The target is a class I SAM-dependent methyltransferase from Bacillaceae, possibly one domain of it.

Target sequence: MIFIHYALDQSNKFSLENLKYKVGSLFNLDFLHNEEFDGVCLSNVIHLFLKEERKQLIEIMTSLLKPGGILALSCISFYDTANYGQGGEIEPNTFMKHKNKLLHFYSEEELHDILSEDYQIIQKKLHTQTELDPSGKKETLKLWFVAAKKKIKRID

Starting minibinder sequence: MEIIVITANSDDDDDDSRLFIVKLRGDNFKFAFIMIMDDDDSKTEAFKRAKDQYDEIEKLLKQ

A model of the two together, with the target as the first chain:
């Protein structure tokens, strides 16, 4: 019961009036406004998609950021050799691990390529994270953590 | 602080993942933290991760 008490305690610190439920899509965030944010973090999301969706997600995040704002990404690294190559490869470095789960493994070069047009990378580090799978077994991920500053354009 | 939970509208009946968006406001900073949560994930851990990232990004913006 410790987890129930902790969760309730944190919920009481934040007003339930600030919690909203919506049916929608990561690719349709119309309730978030253009250039609304100083910072956006996309945490362990982008590697779940095919190349064209990953490109679209970066464009969406970029539209949400003010010029000079910070985009933070975390995604699976191709240095995650323990998880790499599991399942059928359907795009370069992208595998269908099981029926509905894609995993794309980012190289350092690819991270630079997807960010270079609109961003300057200011931090990049490799981090090992331990998770539990549904059966309770430990699983490690090697993740890129990237912070990038959106370029400032003089012309609106 | 505003918290938005978006459930995917999917034909896949075994998809229990949820999009979790936390909007945080400081004095001069607006922040969005976006992750996918399944039913096993703790909202408390998601809030902590969002706050940690807010603090890091705020620090980077002040440099």
């Amino acid at each position: 019961m410790i987890f129930i008490h902790y969760a309730l305690d944190q919920s009481n610190k934040f007003s339930l009036e600030n919690l909203k439920y919506k049916v929608g899509s990561l690719f349709n965030l119309d309730f978030l406004h253009n250039e609304e944010f100083d910072g956006v973090c996309l945490s362990n999301v982008i590697h779940l998609f095919l190349k064209e969706e990953r490109k679209q997600l970066i464009e969406i995040m970029t539209s949400l950021l003010k010029p000079g704002g910070i985009l933070a990404l975390s995604c699976i690294s191709f240095y995650d050799t323990a998880n790499y190559g599991q399942g059928g490869e359907i795009e370069p470095n992208t595998f269908m691990k099981h029926k509905n789960k894609l995993l794309h493994f980012y190289s350092e070069e690819e991270l630079h390529d997807i960010l270079s047009e609109d961003y300057q990378i200011i931090q990049k580090k490799l981090h090992t994270q331990t998770e539990l799978d549904p059966s309770g077994k430990k699983e490690t991920l090697k993740l890129w953590f990237v912070a990038a500053k959106k370029k400032i354009k003089r012309i609106d | 602080m505003e918290i938005i939970v978006i459930t995917a509208n999917s034909d896949d009946d075994d998809d229990d993942s949820r999009l979790f968006i936390v909007k945080l406001r400081g004095d001069n900073f607006k922040f969005a933290f976006i992750m996918i949560m399944d039913d096993d994930d703790s909202k408390t851990e998601a809030f902590k991760r969002a706050k940690d990232q807010y603090d890091e990004i705020e620090k980077l913006l002040k440099q």

All structures and binding effects here are computed predictions, not experimental measurements.

## Variant 1: K43R

Binder Lys43, in the helix, only grazes target Leu19 and Tyr21. What's the verdict on K43R?

Prediction: Neutral, with binding about unchanged, so the starting design remains the running best. Arg43 finds no lasting partner, and binder Asn9 leaves target Val23. Exchanging positive side chains at the fringe of the interface probably matters little.

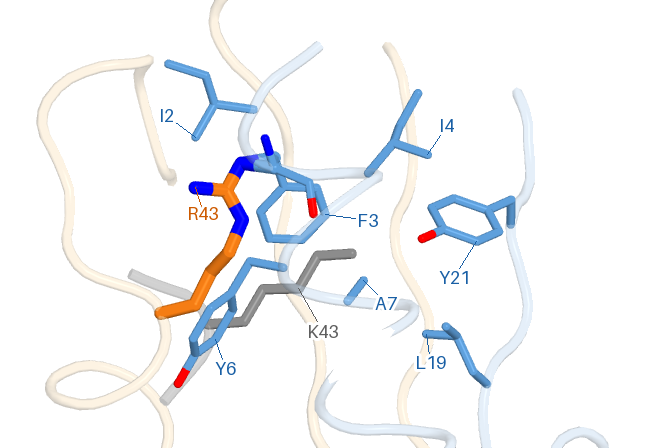
K43R, with the old side chain in gray, the new one in orange, and target residues including Leu19 and Tyr21 in blue. Each close-up shows one of several predicted models, with close polar atoms joined by dashes; some don't hold up in repeat predictions, and the text doesn't count them.

## Variant 2: M1F+F31E

Binder Met1 touches target Phe14 and makes a backbone hydrogen bond to Asn18. Binder Phe31, in strand 3, lies against target Gly39 and Cys41. Is M1F+F31E worth synthesizing for tighter binding?

Prediction: No, it probably binds worse. The binder repositions, with Phe1 against target Asp38 and Glu31 in a salt bridge to target Lys20. Binder Glu2 loses its own bridge to that lysine, and strand 1 loses backbone bonds to target Asn18 and Lys20. The new charge pair may be poor compensation for lost aromatic packing and strand pairing.

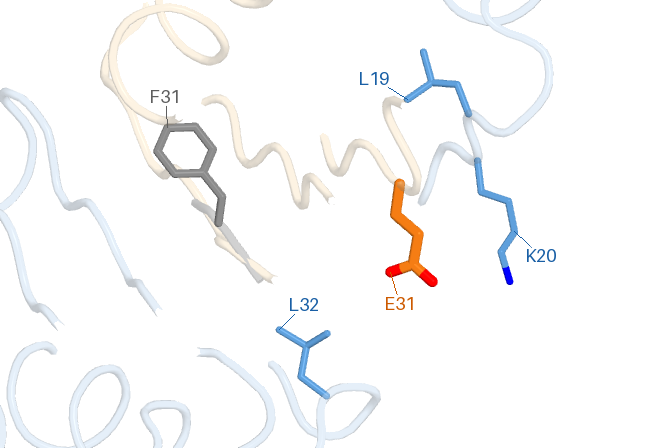
F31E near target Leu19, Lys20 and Leu32, with the old binder overlaid on the new pose.

## Variant 3: F33W+L60F

Binder Phe33, in strand 3, contacts target Cys41 and Ser43, while the helix's Leu60 meets target Ile122. How would you characterise the outcome of F33W+L60F?

Prediction: Impaired binding. Trp33 keeps only target Cys41. Phe60 reaches target Gln123, Lys125 and Phe145 through Ala147, but the binder moves and its helix loses contacts with target Cys41 and Ile70. The added bulk may displace existing packing, though neither edit can be singled out.

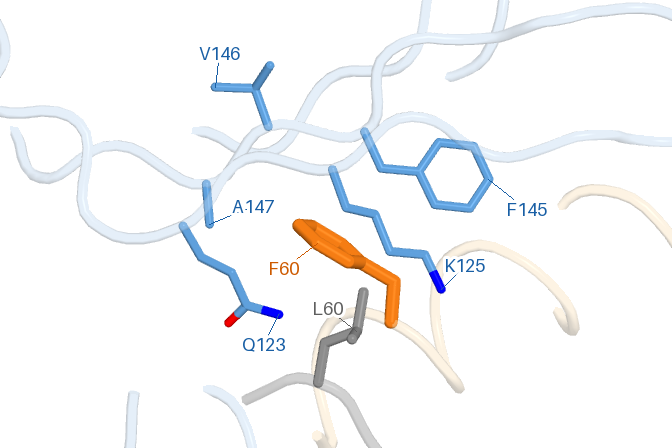
L60F near target Gln123, Lys125 and Phe145, with the old binder overlaid on the new pose.

## Variant 4: I3V+Q53L

Binder Ile3, in strand 1, pairs its backbone with target Asn18 and Lys20 and touches Leu19. The helix's Gln53 rests on target Cys41. What's the verdict on I3V+Q53L?

Prediction: Strongly unfavourable, with much weaker binding. Both new residues keep the old partners, and binder Asn9 loses target Val23. These contacts do not explain so large a drop.

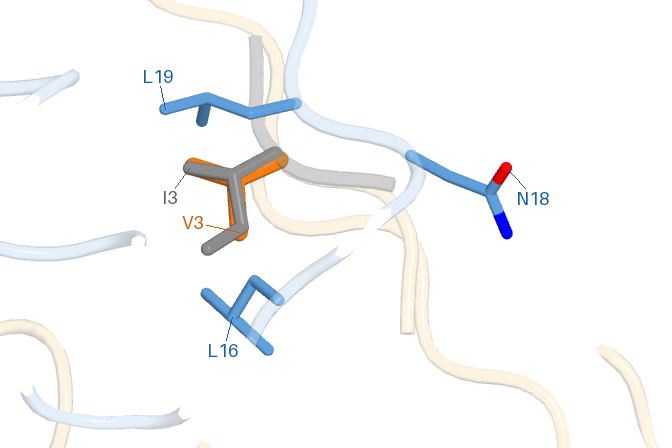
I3V beside target Leu16, Asn18 and Leu19.

## Variant 5: A32L

Binder Ala32, in strand 3, touches target Phe37 and pairs its backbone with Gly39 and Cys41. If tighter binding is the goal, is A32L worth making?

Prediction: No, it likely binds more weakly. Leucine keeps those contacts and adds target Leu32 and Val40. However, strand 1 loses contacts with target Lys22 and Val23, including binder Thr7's backbone bond. Making room for leucine may loosen the interface elsewhere.

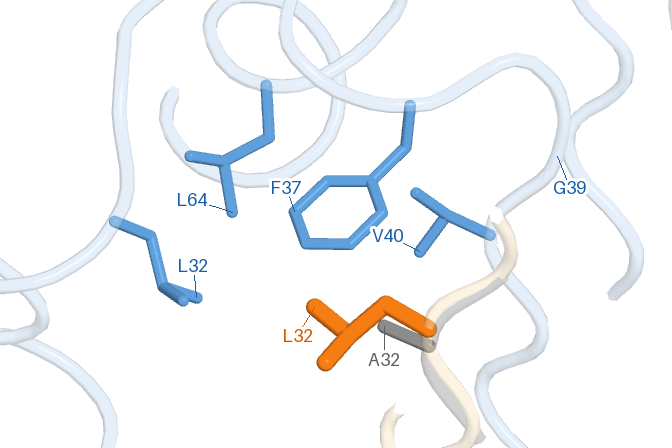
A32L among target Leu32, Phe37, Val40 and Leu64.

## Variant 6: Q53H

Binder Gln53 reaches from the helix to target Cys41. How would you describe binding after Q53H?

Prediction: Impaired. Histidine still touches target Cys41, so the contacts offer no explanation. Glutamine's flexible, polar side chain may suit this spot better than a ring.

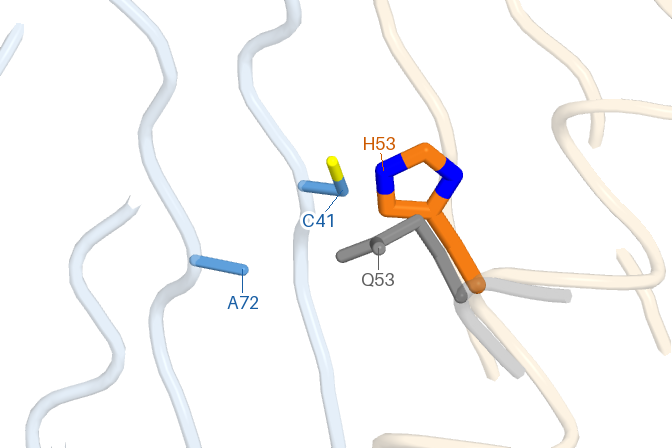
Q53H beside target Cys41 and Ala72.

## Variant 7: I6M

Binder Ile6, in strand 1, sits against target Lys22, Gly24 and Phe31. What's the verdict on I6M?

Prediction: Neutral. Binding is much the same, and the edit is not kept. Methionine also reaches target Ser25 and Leu29, while binder Leu61 loses target Asp38. The site seems to tolerate a longer nonpolar chain without rewarding it.

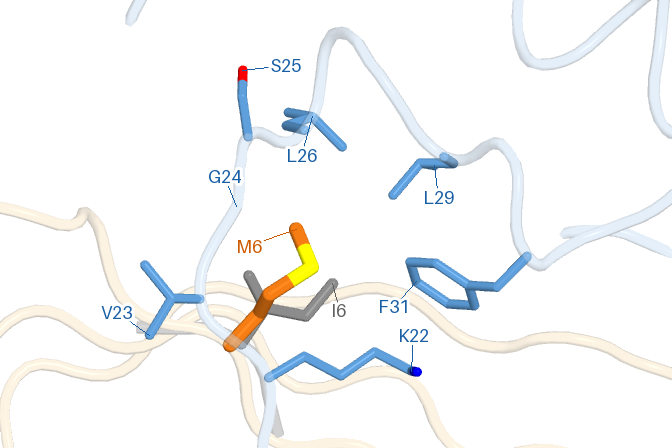
I6M among target Lys22, Gly24, Ser25, Leu29 and Phe31.

## Variant 8: V5I+L60V

Binder Val5, in strand 1, bonds to the backbone of target Lys20 and Lys22 and touches Tyr21. Binder Leu60 contacts target Ile122. Is V5I+L60V worth synthesizing for a tighter hold?

Prediction: No, binding probably weakens. Ile5 adds target Leu19, Val60 trades target Ile122 for Ile70, and binder Asn9 loses target Val23. Valine's shorter reach and poorer fit to a helix could contribute, but the edits are not separated.

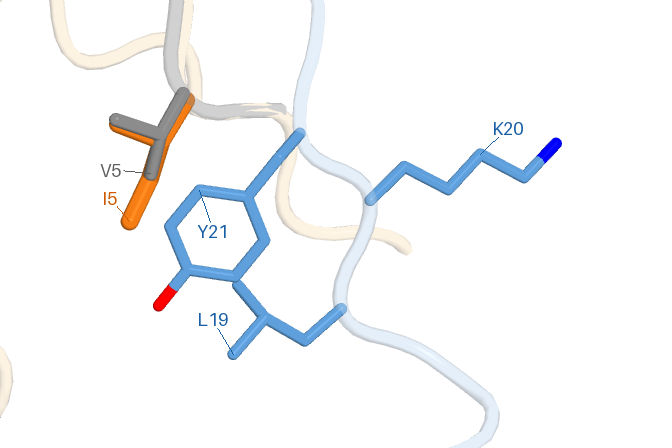
V5I beside target Leu19, Lys20 and Tyr21.

## Variant 9: I3V+A32L

Binder Ile3 and Ala32 both pair with the target's backbone, and they touch target Leu19 and Phe37, respectively. How would you characterise I3V+A32L?

Prediction: Impaired binding. Val3 keeps its partners and the leucine again adds target Leu32 and Val40, while binder strand 2 loses packing against target Phe31 and Leu32. The outcome resembles A32L alone, consistent with crowding at that position.

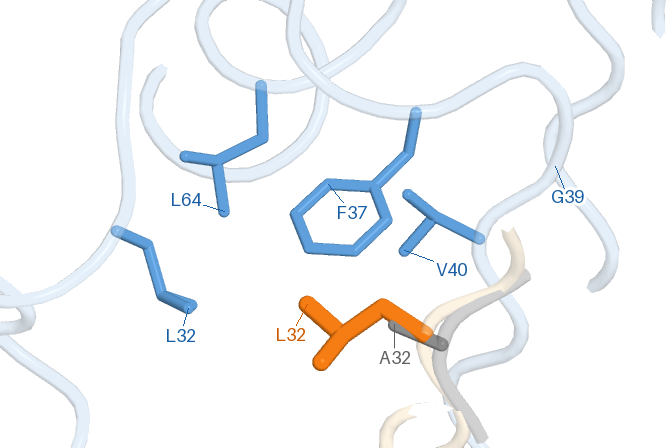
A32L near target Leu32, Phe37, Gly39 and Val40.

## Variant 10: L60T

Binder Leu60, near the end of the helix, leans on target Ile122. What's the verdict on L60T?

Prediction: Unfavourable, with weaker binding. Threonine hardly reaches target Ile122, the binder resettles, and its Ile6 loses target Lys22. A short, polar side chain probably cannot replace leucine's hydrophobic contact. Since the phenylalanine and valine variants also fare worse, shape may matter too.

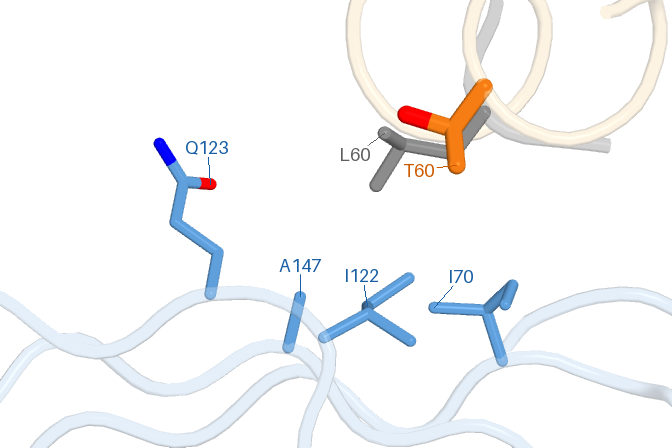
L60T near target Ile70, Ile122 and Gln123.

## Variant 11: I34Q

Binder Ile34, in strand 3, pairs its backbone with target Cys41 and Ser43 and nestles against Leu42 and Met61. Is I34Q worth making for tighter binding?

Prediction: No, it probably binds far worse. The binder moves, and Gln34 gives up all those contacts for target Tyr21. Strand 1 also loses a backbone bond to target Gly24. Burying a polar amide among hydrophobic side chains is costly, which likely unseats this stretch of strand 3.

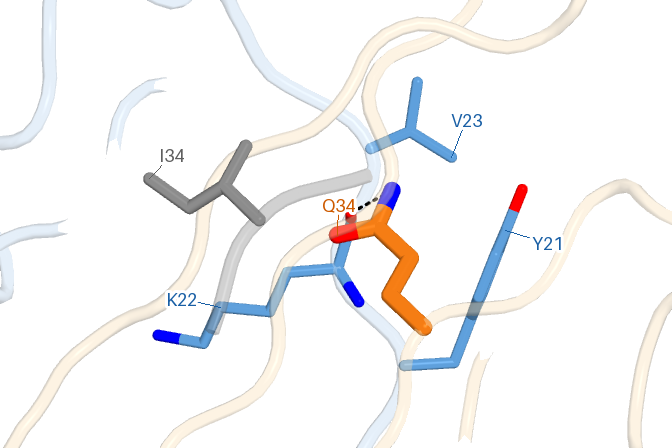
I34Q near target Tyr21, Lys22 and Val23, with the old binder overlaid on the new pose.

## Variant 12: I4E

Binder Ile4, in strand 1, lies against target Lys22 and Phe31. How would you describe the outcome of I4E?

Prediction: Improved binding, and this becomes the running best. Glu4 has no stable partner in the altered pose. Binder Phe31 gains target Val40, while the binder's N-terminal residues lose contacts with target Phe14, Asn18 and Lys20. A negative charge may suit the neighbourhood of target Lys20 and Lys22, but the contacts do not clearly explain the gain.

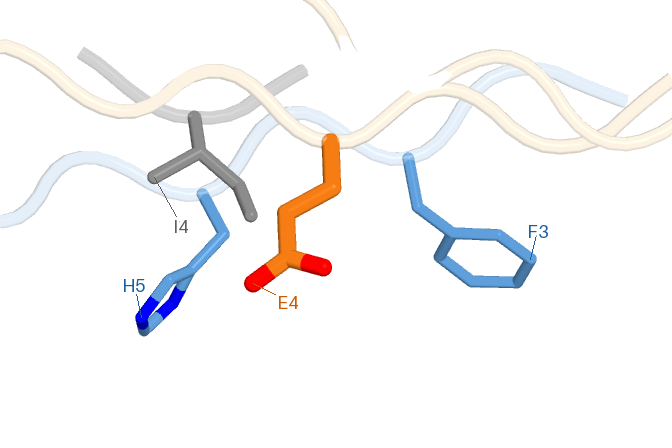
I4E near target Phe3 and His5, with the old binder overlaid on the new pose.

## Variant 13: I6K+D11K

With I4E carried forward, binder Ile6 touches target Phe31, and binder Asp11, in a loop, has no regular partner. What's the verdict on I6K+D11K?

Prediction: Strongly unfavourable, with far weaker binding. The binder changes position, yet Lys6 still meets target Phe31 and Lys11 stays free. Charge at a hydrophobic site or charge reversal in the loop could be responsible, and the contacts cannot tell us which.

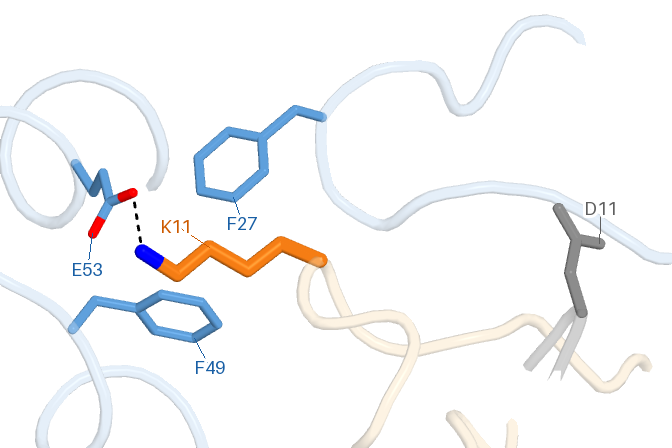
D11K near target Phe27, Phe49 and Glu53, with the old binder overlaid on the new pose.

## Variant 14: D15W

Binder Asp15, in the same acidic loop, has no lasting hold on the target. Is D15W worth synthesizing to tighten binding?

Prediction: No, it likely binds much worse. Tryptophan only brushes target Asn100. As the binder reorients, strand 1 gains contacts with target Lys20 and Lys22, and binder Phe31 loses target Val40. A large ring left without good packing may be costly, though the size of the drop is unexplained.

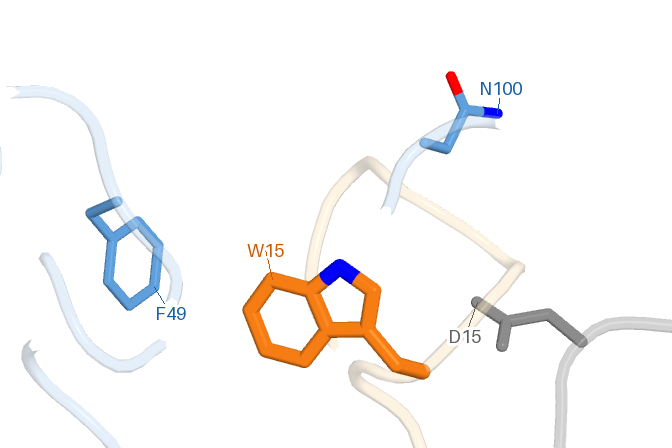
D15W near target Phe49 and Asn100, with the old binder overlaid on the new pose.

## Variant 15: D12R+K30Q

Binder Asp12 is another unengaged loop residue. Binder Lys30, in strand 3, touches target Phe37 and bonds through its backbone to Asp38 and Gly39. How would you characterise D12R+K30Q?

Prediction: Improved binding, so both edits join I4E in the running best. Arg12 rests on target Leu48 and hydrogen-bonds to the backbone of Leu48 and Asn100, while Gln30 keeps lysine's contacts. In the adjusted pose, binder Val5 regains its backbone bond to target Lys20. Arginine's reach and hydrogen-bond donors plausibly anchor the loop, but neither edit is tested alone.

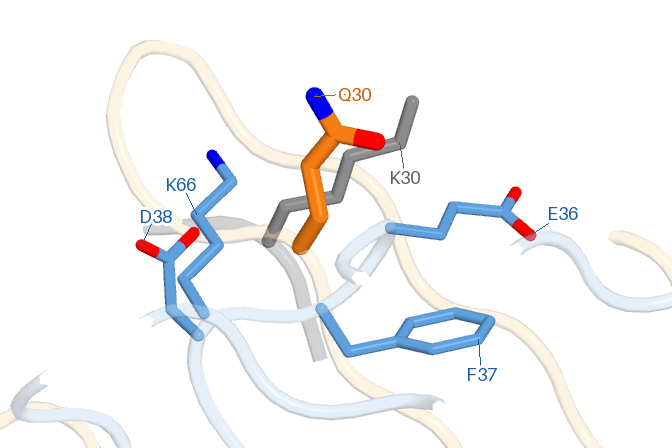
K30Q beside target Glu36, Phe37, Asp38 and Lys66.

## Variant 16: Q30N+A32G

Binder Gln30 and Ala32 both touch target Phe37 and help pair strand 3 with the target's backbone. What's the verdict on Q30N+A32G?

Prediction: Unfavourable, with weaker binding, so neither edit is kept. Asn30 preserves its contacts, while Gly32 keeps its backbone bonds but loses target Phe37. The missing methyl group and glycine's flexibility may be the cause, though Q30N could contribute.

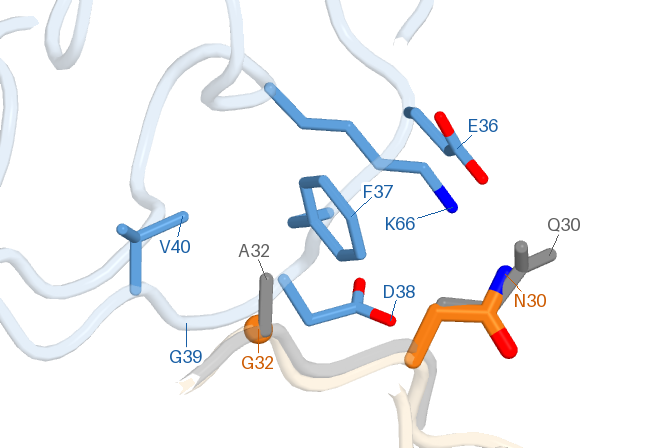
Q30N+A32G beside target Phe37, Asp38, Gly39 and Val40.

## What the target wants

The best design overall carries I4E+D12R+K30Q and is predicted to bind far better than the start, with a confidently modelled interface.

Final sequence: MEIEVITANSDRDDDDSRLFIVKLRGDNFQFAFIMIMDDDDSKTEAFKRAKDQYDEIEKLLKQ

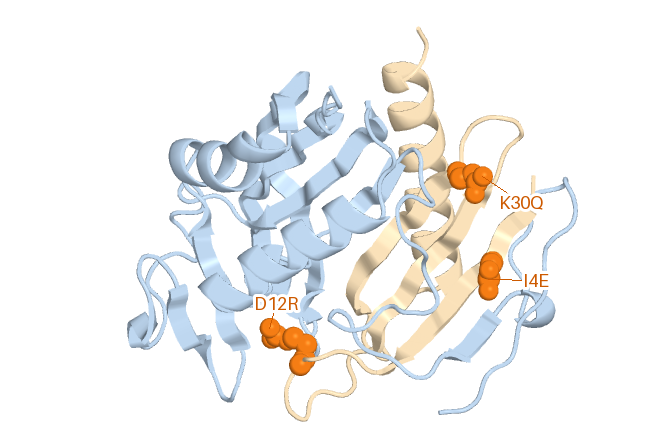
The final complex, with the target pale blue, the binder pale orange and side chains that differ from the start as orange spheres.

The predictions favor a binder that pairs strand 3 with the target's backbone from Asp38 to Ser43, and strand 1 with target Lys20 and Lys22. On strand 3, they favor hydrophobic Ile34 against target Leu42 and Met61, and small Ala32 against target Phe37, with the binder's Phe31 and Phe33 retained around target Cys41. On the helix, they favor Gln53 beside that cysteine and Leu60 against target Ile70 and Ile122. Binder position 6 accepts nonpolar isoleucine or methionine.

Around this core, the favored design uses polar side chains. Its Glu4 ends up in a salt bridge with target Lys20, Asp11 hydrogen-bonds to target Ser25 and Leu26, Arg12 reaches the backbone of target Leu48 and Asn100, and Gln30 lies against target Phe37.

The predictions argue against a polar residue at binder position 34, bulk at 32, histidine at 53, threonine at 60 and tryptophan at 15. Glycine at 32 and lysines at 6 and 11 also look unpromising, though only from paired edits. Extra contacts from a larger side chain tend to bring no predicted gain when existing packing or strand pairing is lost in exchange.